Biochemist: The target is a DUF2336 domain-containing protein from Bradyrhizobium, and its largely helical site mixes acidic, basic and hydrophobic side chains. How does a nanobody accommodate all three?

Target: MWVPTEQDANHIRNLAADRRAKAKALAGLDEGIKSMPPETLHRIAEAIASQGSAAYTTPSGPVLDLLTKLAEEDDLASFSRAFILLARAAPARAAFVAGAVPAKISNFLIKHRGVKATALIKWTESNPDWTEELKNALRDPDLFVRVVEDFASAIKQGAAAH

Starting nanobody: EVKLVESGGGLVQPGGSLRLSCAASGFTSRIRRMGWYRQTPGKQRDLVADILKYGTTKYGDSVKGRFTISRDNTKNTVYLQMNSLKPEDTAVYYCAALDFGSREYKYWGQGTQVTVSS

Structure prediction before any mutation:
Amino acid sequence: MWVPTEQDANHIRNLAADRRAKAKALAGLDEGIKSMPPETLHRIAEAIASQGSAAYTTPSGPVLDLLTKLAEEDDLASFSRAFILLARAAPARAAFVAGAVPAKISNFLIKHRGVKATALIKWTESNPDWTEELKNALRDPDLFVRVVEDFASAIKQGAAAH
Amino acid sequence: EVKLVESGGGLVQPGGSLRLSCAASGFTSRIRRMGWYRQTPGKQRDLVADILKYGTTKYGDSVKGRFTISRDNTKNTVYLQMNSLKPEDTAVYYCAALDFGSREYKYWGQGTQVTVSS
């Protein structure tokens, strides 16, 4: 399981303030972050830097926009990594962003996994813990991807049985 | 509290097969992830395989293609079918379970010995 250290969080805060000039500092990050494509890390750092304090008060913004784009690109691993880095760099902002994740993943399931909206709604009524499970999986990119795929399978199994 | 009971371990010749079972009982409603780890003396436990509630699996690299994990949610039981066994598969195999609110495996079985030797 990949989990950023406090050193990793400090590196992300620095990158948010000084975008491309920190590429050499990325080579010093621990192995969990080193496996991330540099372009993806740059996008995350830029989104965090651009979000500022406004993230507490708006339902949109650069971090939520990046999460939407990563879902549109079918890159759920980077979606989880972006959240982990945000949570280390800005815990209060991460709590607000975590609240938006279920809606983002619902849209992803409908658009990219062939889930019908009516089947999703019915499934969520029978599985009220799904948002808690999803948010807890955000802390592990491999698990997050697997949980989202497992949700898709469960919803389709229920739809097929009717 | 959740209890895990393993069965199916034993001695087998190289190339042989075994099937492990792990039955979960107690407060199982939040168990979303179950799996198998193995340990040889002096080494850390390694992931063999795990499975999510609706069938999504993950395998350790050394067992892909040889081992298959499956799950019966009506019995809260997972199975590990081990084919083409090799001497390096010799280990104590532990069943583990994780509720979705935890970051680490929370429940562990007592372990079952698998020995692959001619």
């Amino acid at each position: 399981m990949w989990v950023p250290t406090e050193q990793d969080a400090n590196h992300i805060r620095n990158l948010a303030a000084d975008r491309r000039a920190k590429a050499k500092a990325l080579a010093g990050l621990d192995e969990g972050i080193k496996s991330m494509p540099p372009e993806t890390l740059h996008r995350i750092a830029e989104a965090i830097a651009s979000q500022g304090s406004a993230a507490y008060t708006t339902p949109s913004g650069p971090v939520l926009d990046l999460l939407t784009k990563l879902a549109e690109e079918d890159d759920l691993a980077s979606f989880s990594r972006a959240f982990i880095l945000l949570a280390r760099a800005a815990p209060a902002r991460a709590a607000f962003v975590a609240g938006a994740v279920p809606a983002k993943i619902s849209n992803f399931l409908i658009k990219h996994r062939g889930v019908k909206a009516t089947a999703l709604i019915k499934w969520t009524e029978s599985n009220p813990d799904w948002t808690e499970e999803l948010k807890n999986a955000l802390r592990d990119p491999d698990l997050f991807v697997r949980v989202v795929e497992d949700f898709a399978s469960a919803i389709k199994q229920g739809a097929a049985a009717h | 509290e959740v209890k895990l009971v393993e069965s199916g371990g034993g001695l087998v010749q190289p190339g042989g097969s075994l099937r492990l079972s792990c039955a979960a009982s107690g407060f199982t409603s939040r168990i979303r992830r179950m799996g198998w780890y193995r340990q040889t003396p002096g080494k850390q436990r390694d992931l063999v395989a795990d499975i999510l509630k609706y069938g999504t699996t993950k395998y350790g690299d050394s067992v892909k293609g040889r081992f298959t994990i499956s799950r019966d949610n009506t019995k809260n039981t997972v199975y590990l079918q081990m084919n083409s066994l090799k001497p390096e598969d010799t280990a104590v195999y532990y069943c583990a379970a994780l509720d979705f609110g935890s970051r680490e495996y929370k429940y562990w079985g007592q372990g079952t010995q698998v020995t692959v030797s001619s």

Structural biologist: We can compare each design with the reference, meaning the best so far. All structures and outcomes here come from computation, with no experimental measurement. Mutations are always in the binder, and numbering runs sequentially along each chain, without an antibody scheme.

Biochemist: Quick check on R32→G in CDR1: gain, loss, or wash?

Structural biologist: A predicted loss. Arginine lies against target E133 and forms a salt bridge with it. Glycine has no side chain for either job, which may explain why this design lacks a reliable pose.

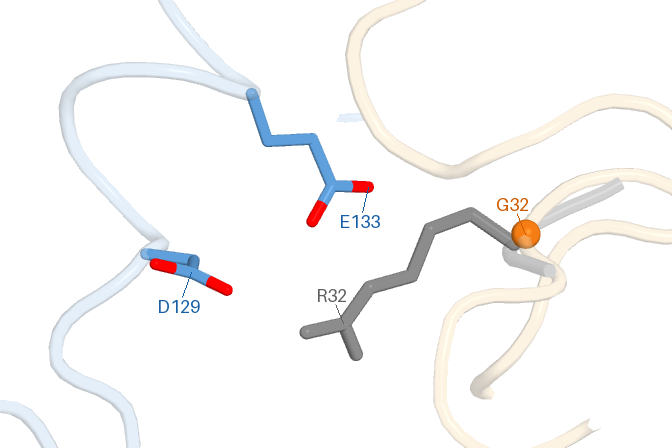
R32→G near target D129 and E133, with the old side chain gray, the new residue orange and the target's residues blue. Each close-up shows one of several predicted models, with close polar atoms joined by dashes; the text counts only contacts that most of the models share.

Biochemist: Rank Y54→N, in CDR2, against the reference.

Structural biologist: The reference is predicted to bind far more strongly. Tyrosine rests on target D150 and A154, with a backbone hydrogen bond to D150. Asparagine gives no dependable placement, suggesting that the large ring matters.

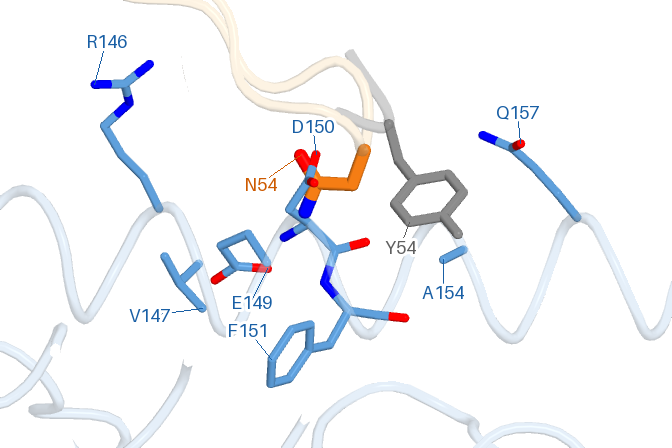
Y54→N overlaid on the reference pose, near target D150, F151 and A154.

Biochemist: What is the net effect of T56→I, also in CDR2?

Structural biologist: A net loss in modelled binding. Threonine touches target D150 and hydrogen-bonds to it through both backbone and side chain. Isoleucine leaves the pose uncertain; perhaps its branched, nonpolar bulk fits poorly beside that carboxylate.

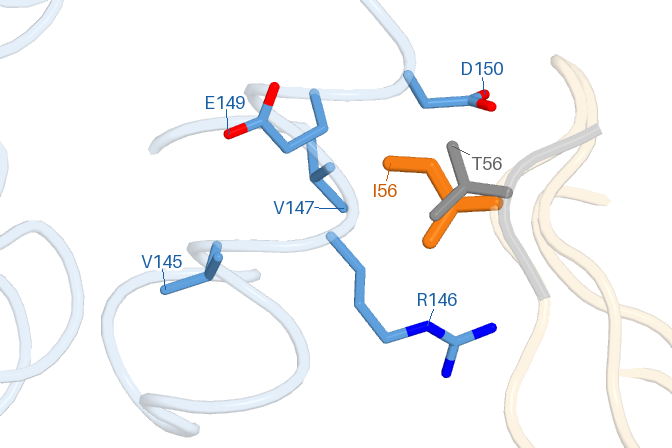
T56→I overlaid on the reference pose, near target R146, E149 and D150.

Biochemist: Your verdict on F100→H in CDR3: tighter, looser, or the same?

Structural biologist: Looser, by prediction. Phenylalanine lies across target D129, E132 and E133, with a backbone hydrogen bond to N136. The histidine design cannot be placed confidently, possibly because a smaller, more polar ring covers that surface less well.

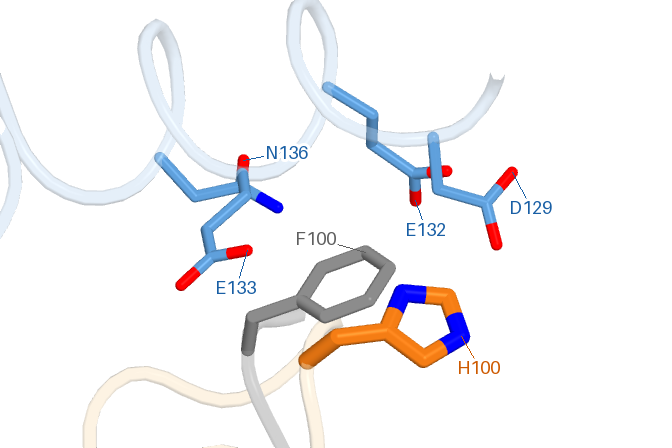
F100→H overlaid on the reference pose, near target D129, E132, E133 and N136.

Biochemist: Is R33→V in CDR1 a gain, a loss, or a wash?

Structural biologist: A computed gain, making this the new reference. Arginine sits near target R146, positive against positive, whereas valine just grazes target L143. Relieving that repulsion probably outweighs two losses elsewhere: binder K58's salt bridge to target D142, and binder R103's contact with target M1.

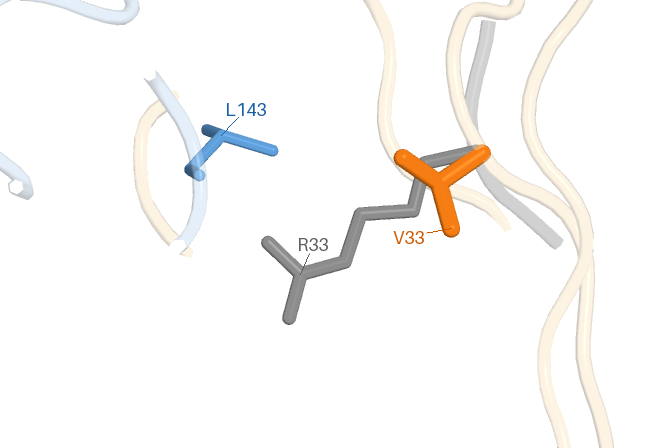
R33→V beside target L143.

Biochemist: Which ranks higher, Y54→K or this reference?

Structural biologist: The reference, by a wide predicted margin. Here tyrosine nestles against target W123, D150, F151 and A154, hydrogen-bonds to N127 and keeps its backbone bond to D150. Lysine yields no trustworthy pose; a flexible, charged chain seems ill suited to those aromatic neighbours.

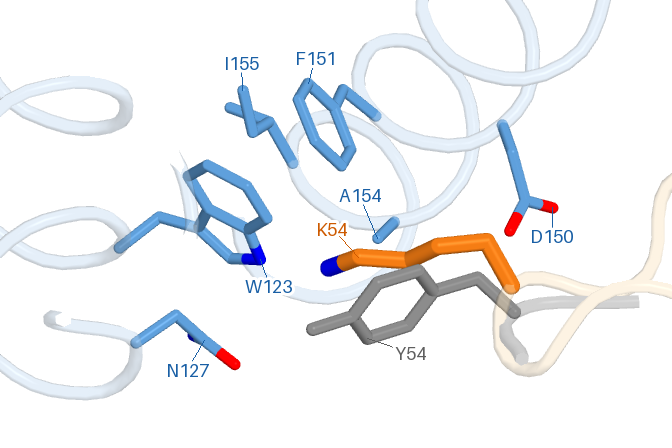
Y54→K overlaid on the reference pose, near target W123, N127, D150 and F151.

Biochemist: What does D50→W in CDR2 do overall?

Structural biologist: It causes a large loss in predicted binding. Aspartate's salt bridge with target R146 becomes simple packing. Binder T56 and T57 gain contacts with that arginine, and binder K58 regains target D142, but binder K53 and Y54 lose target E133 and F151, respectively. The charge pair with R146 looks hard to replace.

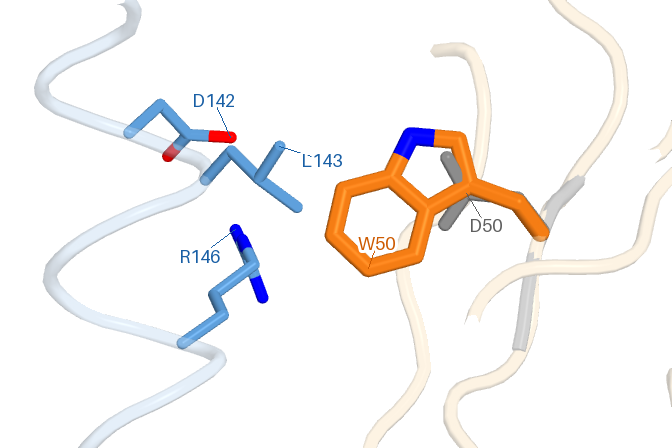
D50→W near target D142, L143 and R146, with the reference overlaid on the new pose.

Biochemist: Tighter, looser, or the same for L52→R in CDR2?

Structural biologist: Much looser, the model suggests. Leucine fits against target R146, V147 and D150, while arginine gives no convincing pose. It would plausibly crowd that spot and bring positive charge close to R146.

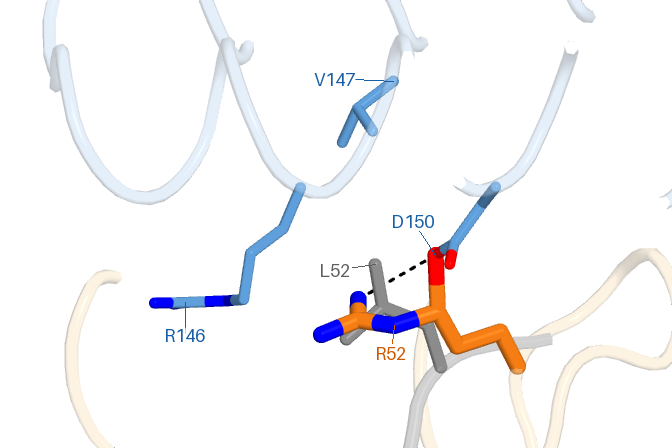
L52→R beside target R146, V147 and D150.

Biochemist: A quick check on T56→H: gain, loss, or wash?

Structural biologist: A predicted gain, carried forward. Threonine engages only target D150. Histidine keeps the packing and backbone bond there, and adds packing and hydrogen bonds with target R146. That wider reach may help, although binder K53 loses its salt bridge to target E133, and binder Y54 its contact with target F151.

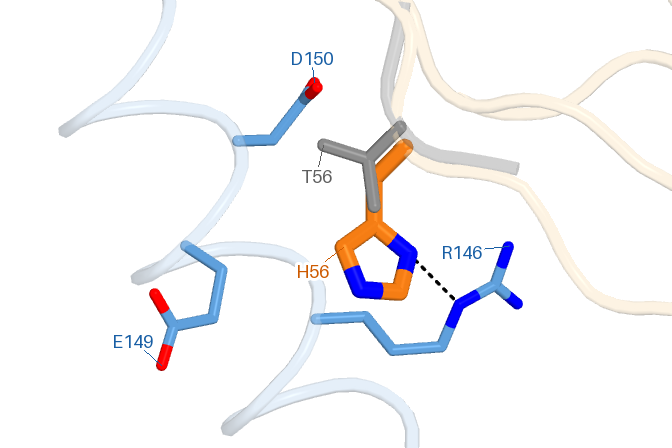
T56→H beside target R146, E149 and D150.

Biochemist: How does Y54→H rank against that reference?

Structural biologist: The reference is expected to bind more strongly. Histidine retains target D150 and A154 but gives up W123 and the hydrogen bond to N127. Binder R32's salt bridge to target E133 also goes, as does binder K53's backbone bond to target D150. The smaller ring apparently does only part of tyrosine's work.

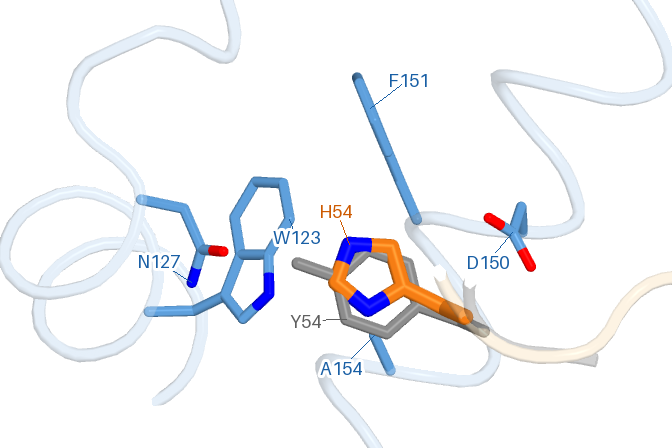
Y54→H among target W123, N127, D150, F151 and A154.

Biochemist: What is the net effect of R32→Y?

Structural biologist: A net gain in computed binding, so this becomes the reference. In place of a salt bridge to target E133, tyrosine spreads over E133, V147, D150 and F151 and hydrogen-bonds to D150. A ring with a polar tip seems well matched to this mixed patch.

The pose also shifts. Binder K53 and Y54 recover target E133 and F151, respectively, binder F100 trades packing against target D129 and E132 for N136, and binder H56 loses its backbone bond to target R146.

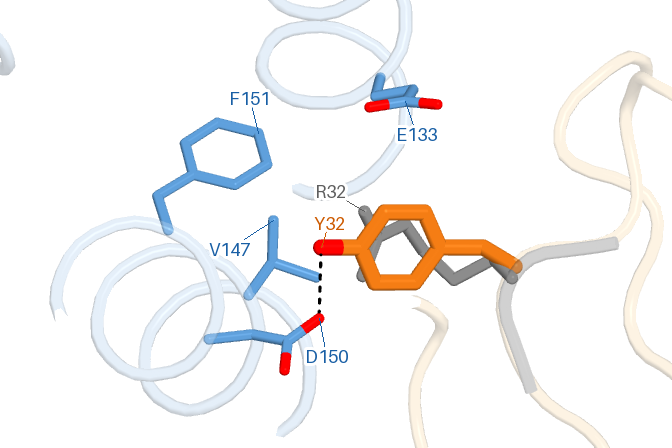
R32→Y among target E133, V147, D150 and F151.

Biochemist: Your verdict on H56→S?

Structural biologist: About the same predicted binding, so histidine stays. Serine gives up packing against target R146 but keeps the packing and backbone bond at D150, adding a side-chain hydrogen bond there. The changes may offset each other.

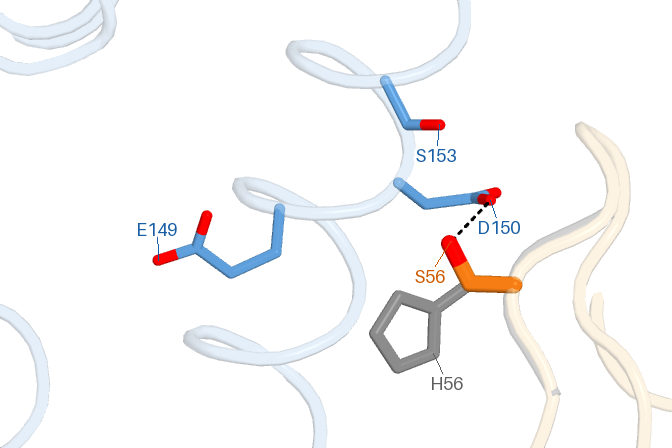
H56→S near target E149, D150 and S153, with the reference overlaid on the new pose.

Biochemist: And H56→W: gain, loss, or wash?

Structural biologist: A wash in the model, and it is not kept. Tryptophan leaves target R146 for E149 and S153 while preserving the D150 contacts, and binder F100 loses touch with target V147. There appears to be room for bulk, but little reward.

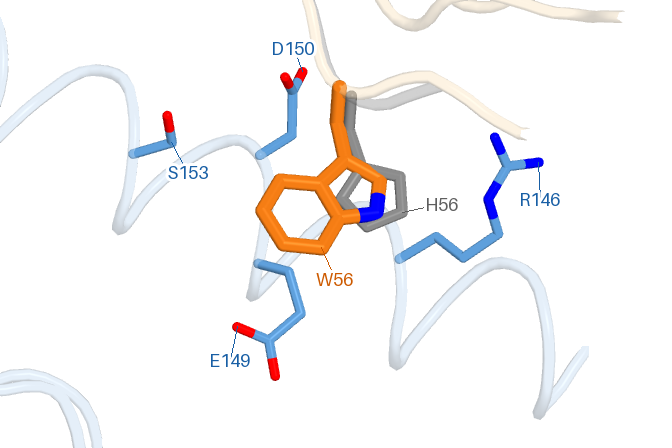
H56→W beside target R146, E149, D150 and S153.

Biochemist: Rank K53→Y, in CDR2, against the reference.

Structural biologist: They look equivalent in prediction, so lysine stays. Its salt bridge to target E133 gives way to a glancing contact with D150. Binder R30 picks up target E133 and N127, binder R103 replaces F100 in hydrogen-bonding to target N136, and binder Y54 loses target F151. These exchanges may roughly cancel.

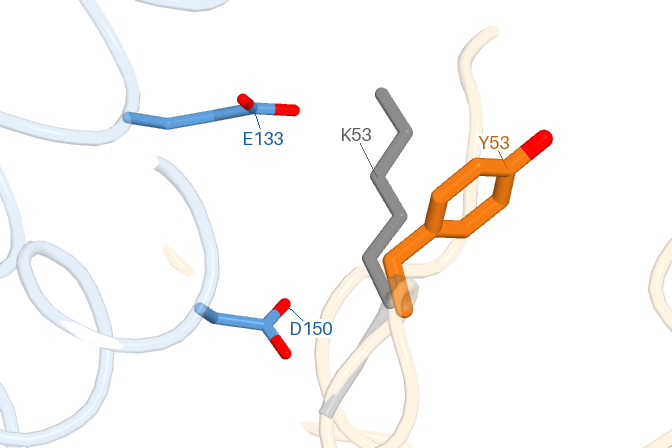
K53→Y beside target E133 and D150.

Biochemist: What net effect does H56→D have?

Structural biologist: Essentially none on computed binding, and the reference stands. Aspartate replaces packing against target R146 with a salt bridge and keeps the D150 contacts. The contacts alone don't explain why that bridge brings no advantage.

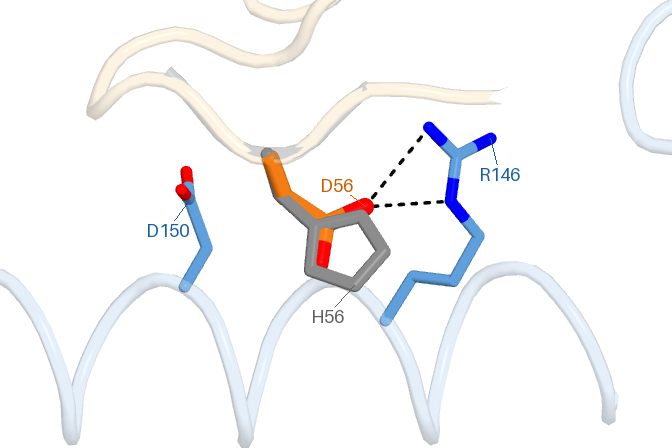
H56→D near target R146 and D150, with the reference overlaid on the new pose.

Biochemist: Tighter, looser, or the same for S102→E in CDR3?

Structural biologist: About the same, as modelled, so serine remains. It only brushes target R139, and glutamate makes no lasting target contact, despite that nearby opposite charge.

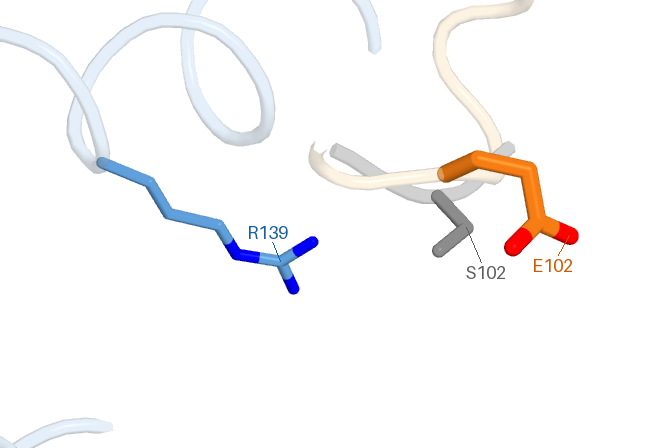
S102→E near target R139.

Biochemist: Which design comes out best overall?

Structural biologist: The one combining R33→V, T56→H and R32→Y. It ranks far above the start, with a confidently predicted interface.

Its sequence: EVKLVESGGGLVQPGGSLRLSCAASGFTSRIYVMGWYRQTPGKQRDLVADILKYGHTKYGDSVKGRFTISRDNTKNTVYLQMNSLKPEDTAVYYCAALDFGSREYKYWGQGTQVTVSS

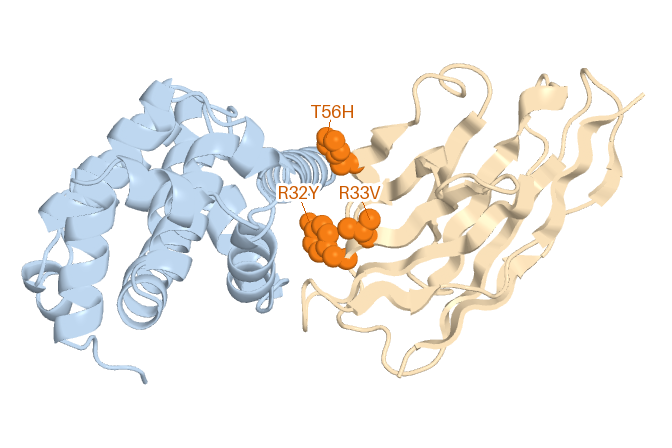
The whole final complex, with the target pale blue, the binder pale orange and side chains that differ from the start as orange spheres.

Biochemist: So what does this target want from a binder?

Structural biologist: The predictions favor aromatic coverage with well-placed polar groups. Binder Y32 and Y54 both meet target F151 while hydrogen-bonding to D150 and N127, respectively, and binder F100 covers target E133, N136, A137, L143 and V147. Binder D50 supplies an acid for target R146, binder L52 adds hydrophobic packing alongside, and binder positions 54 to 56 make backbone bonds to target D150.

Binder positions 53 and 102 tolerate the mutations tried. Position 56 accepts histidine, serine, tryptophan or aspartate; beta-branched threonine and isoleucine seem less suitable, though those comparisons involve earlier references. The predictions argue against positive charge at binder 33 or 52 near target R146, trading the acid at 50 for bulk, removing the side chain at 32, and shrinking the rings at 54 or 100.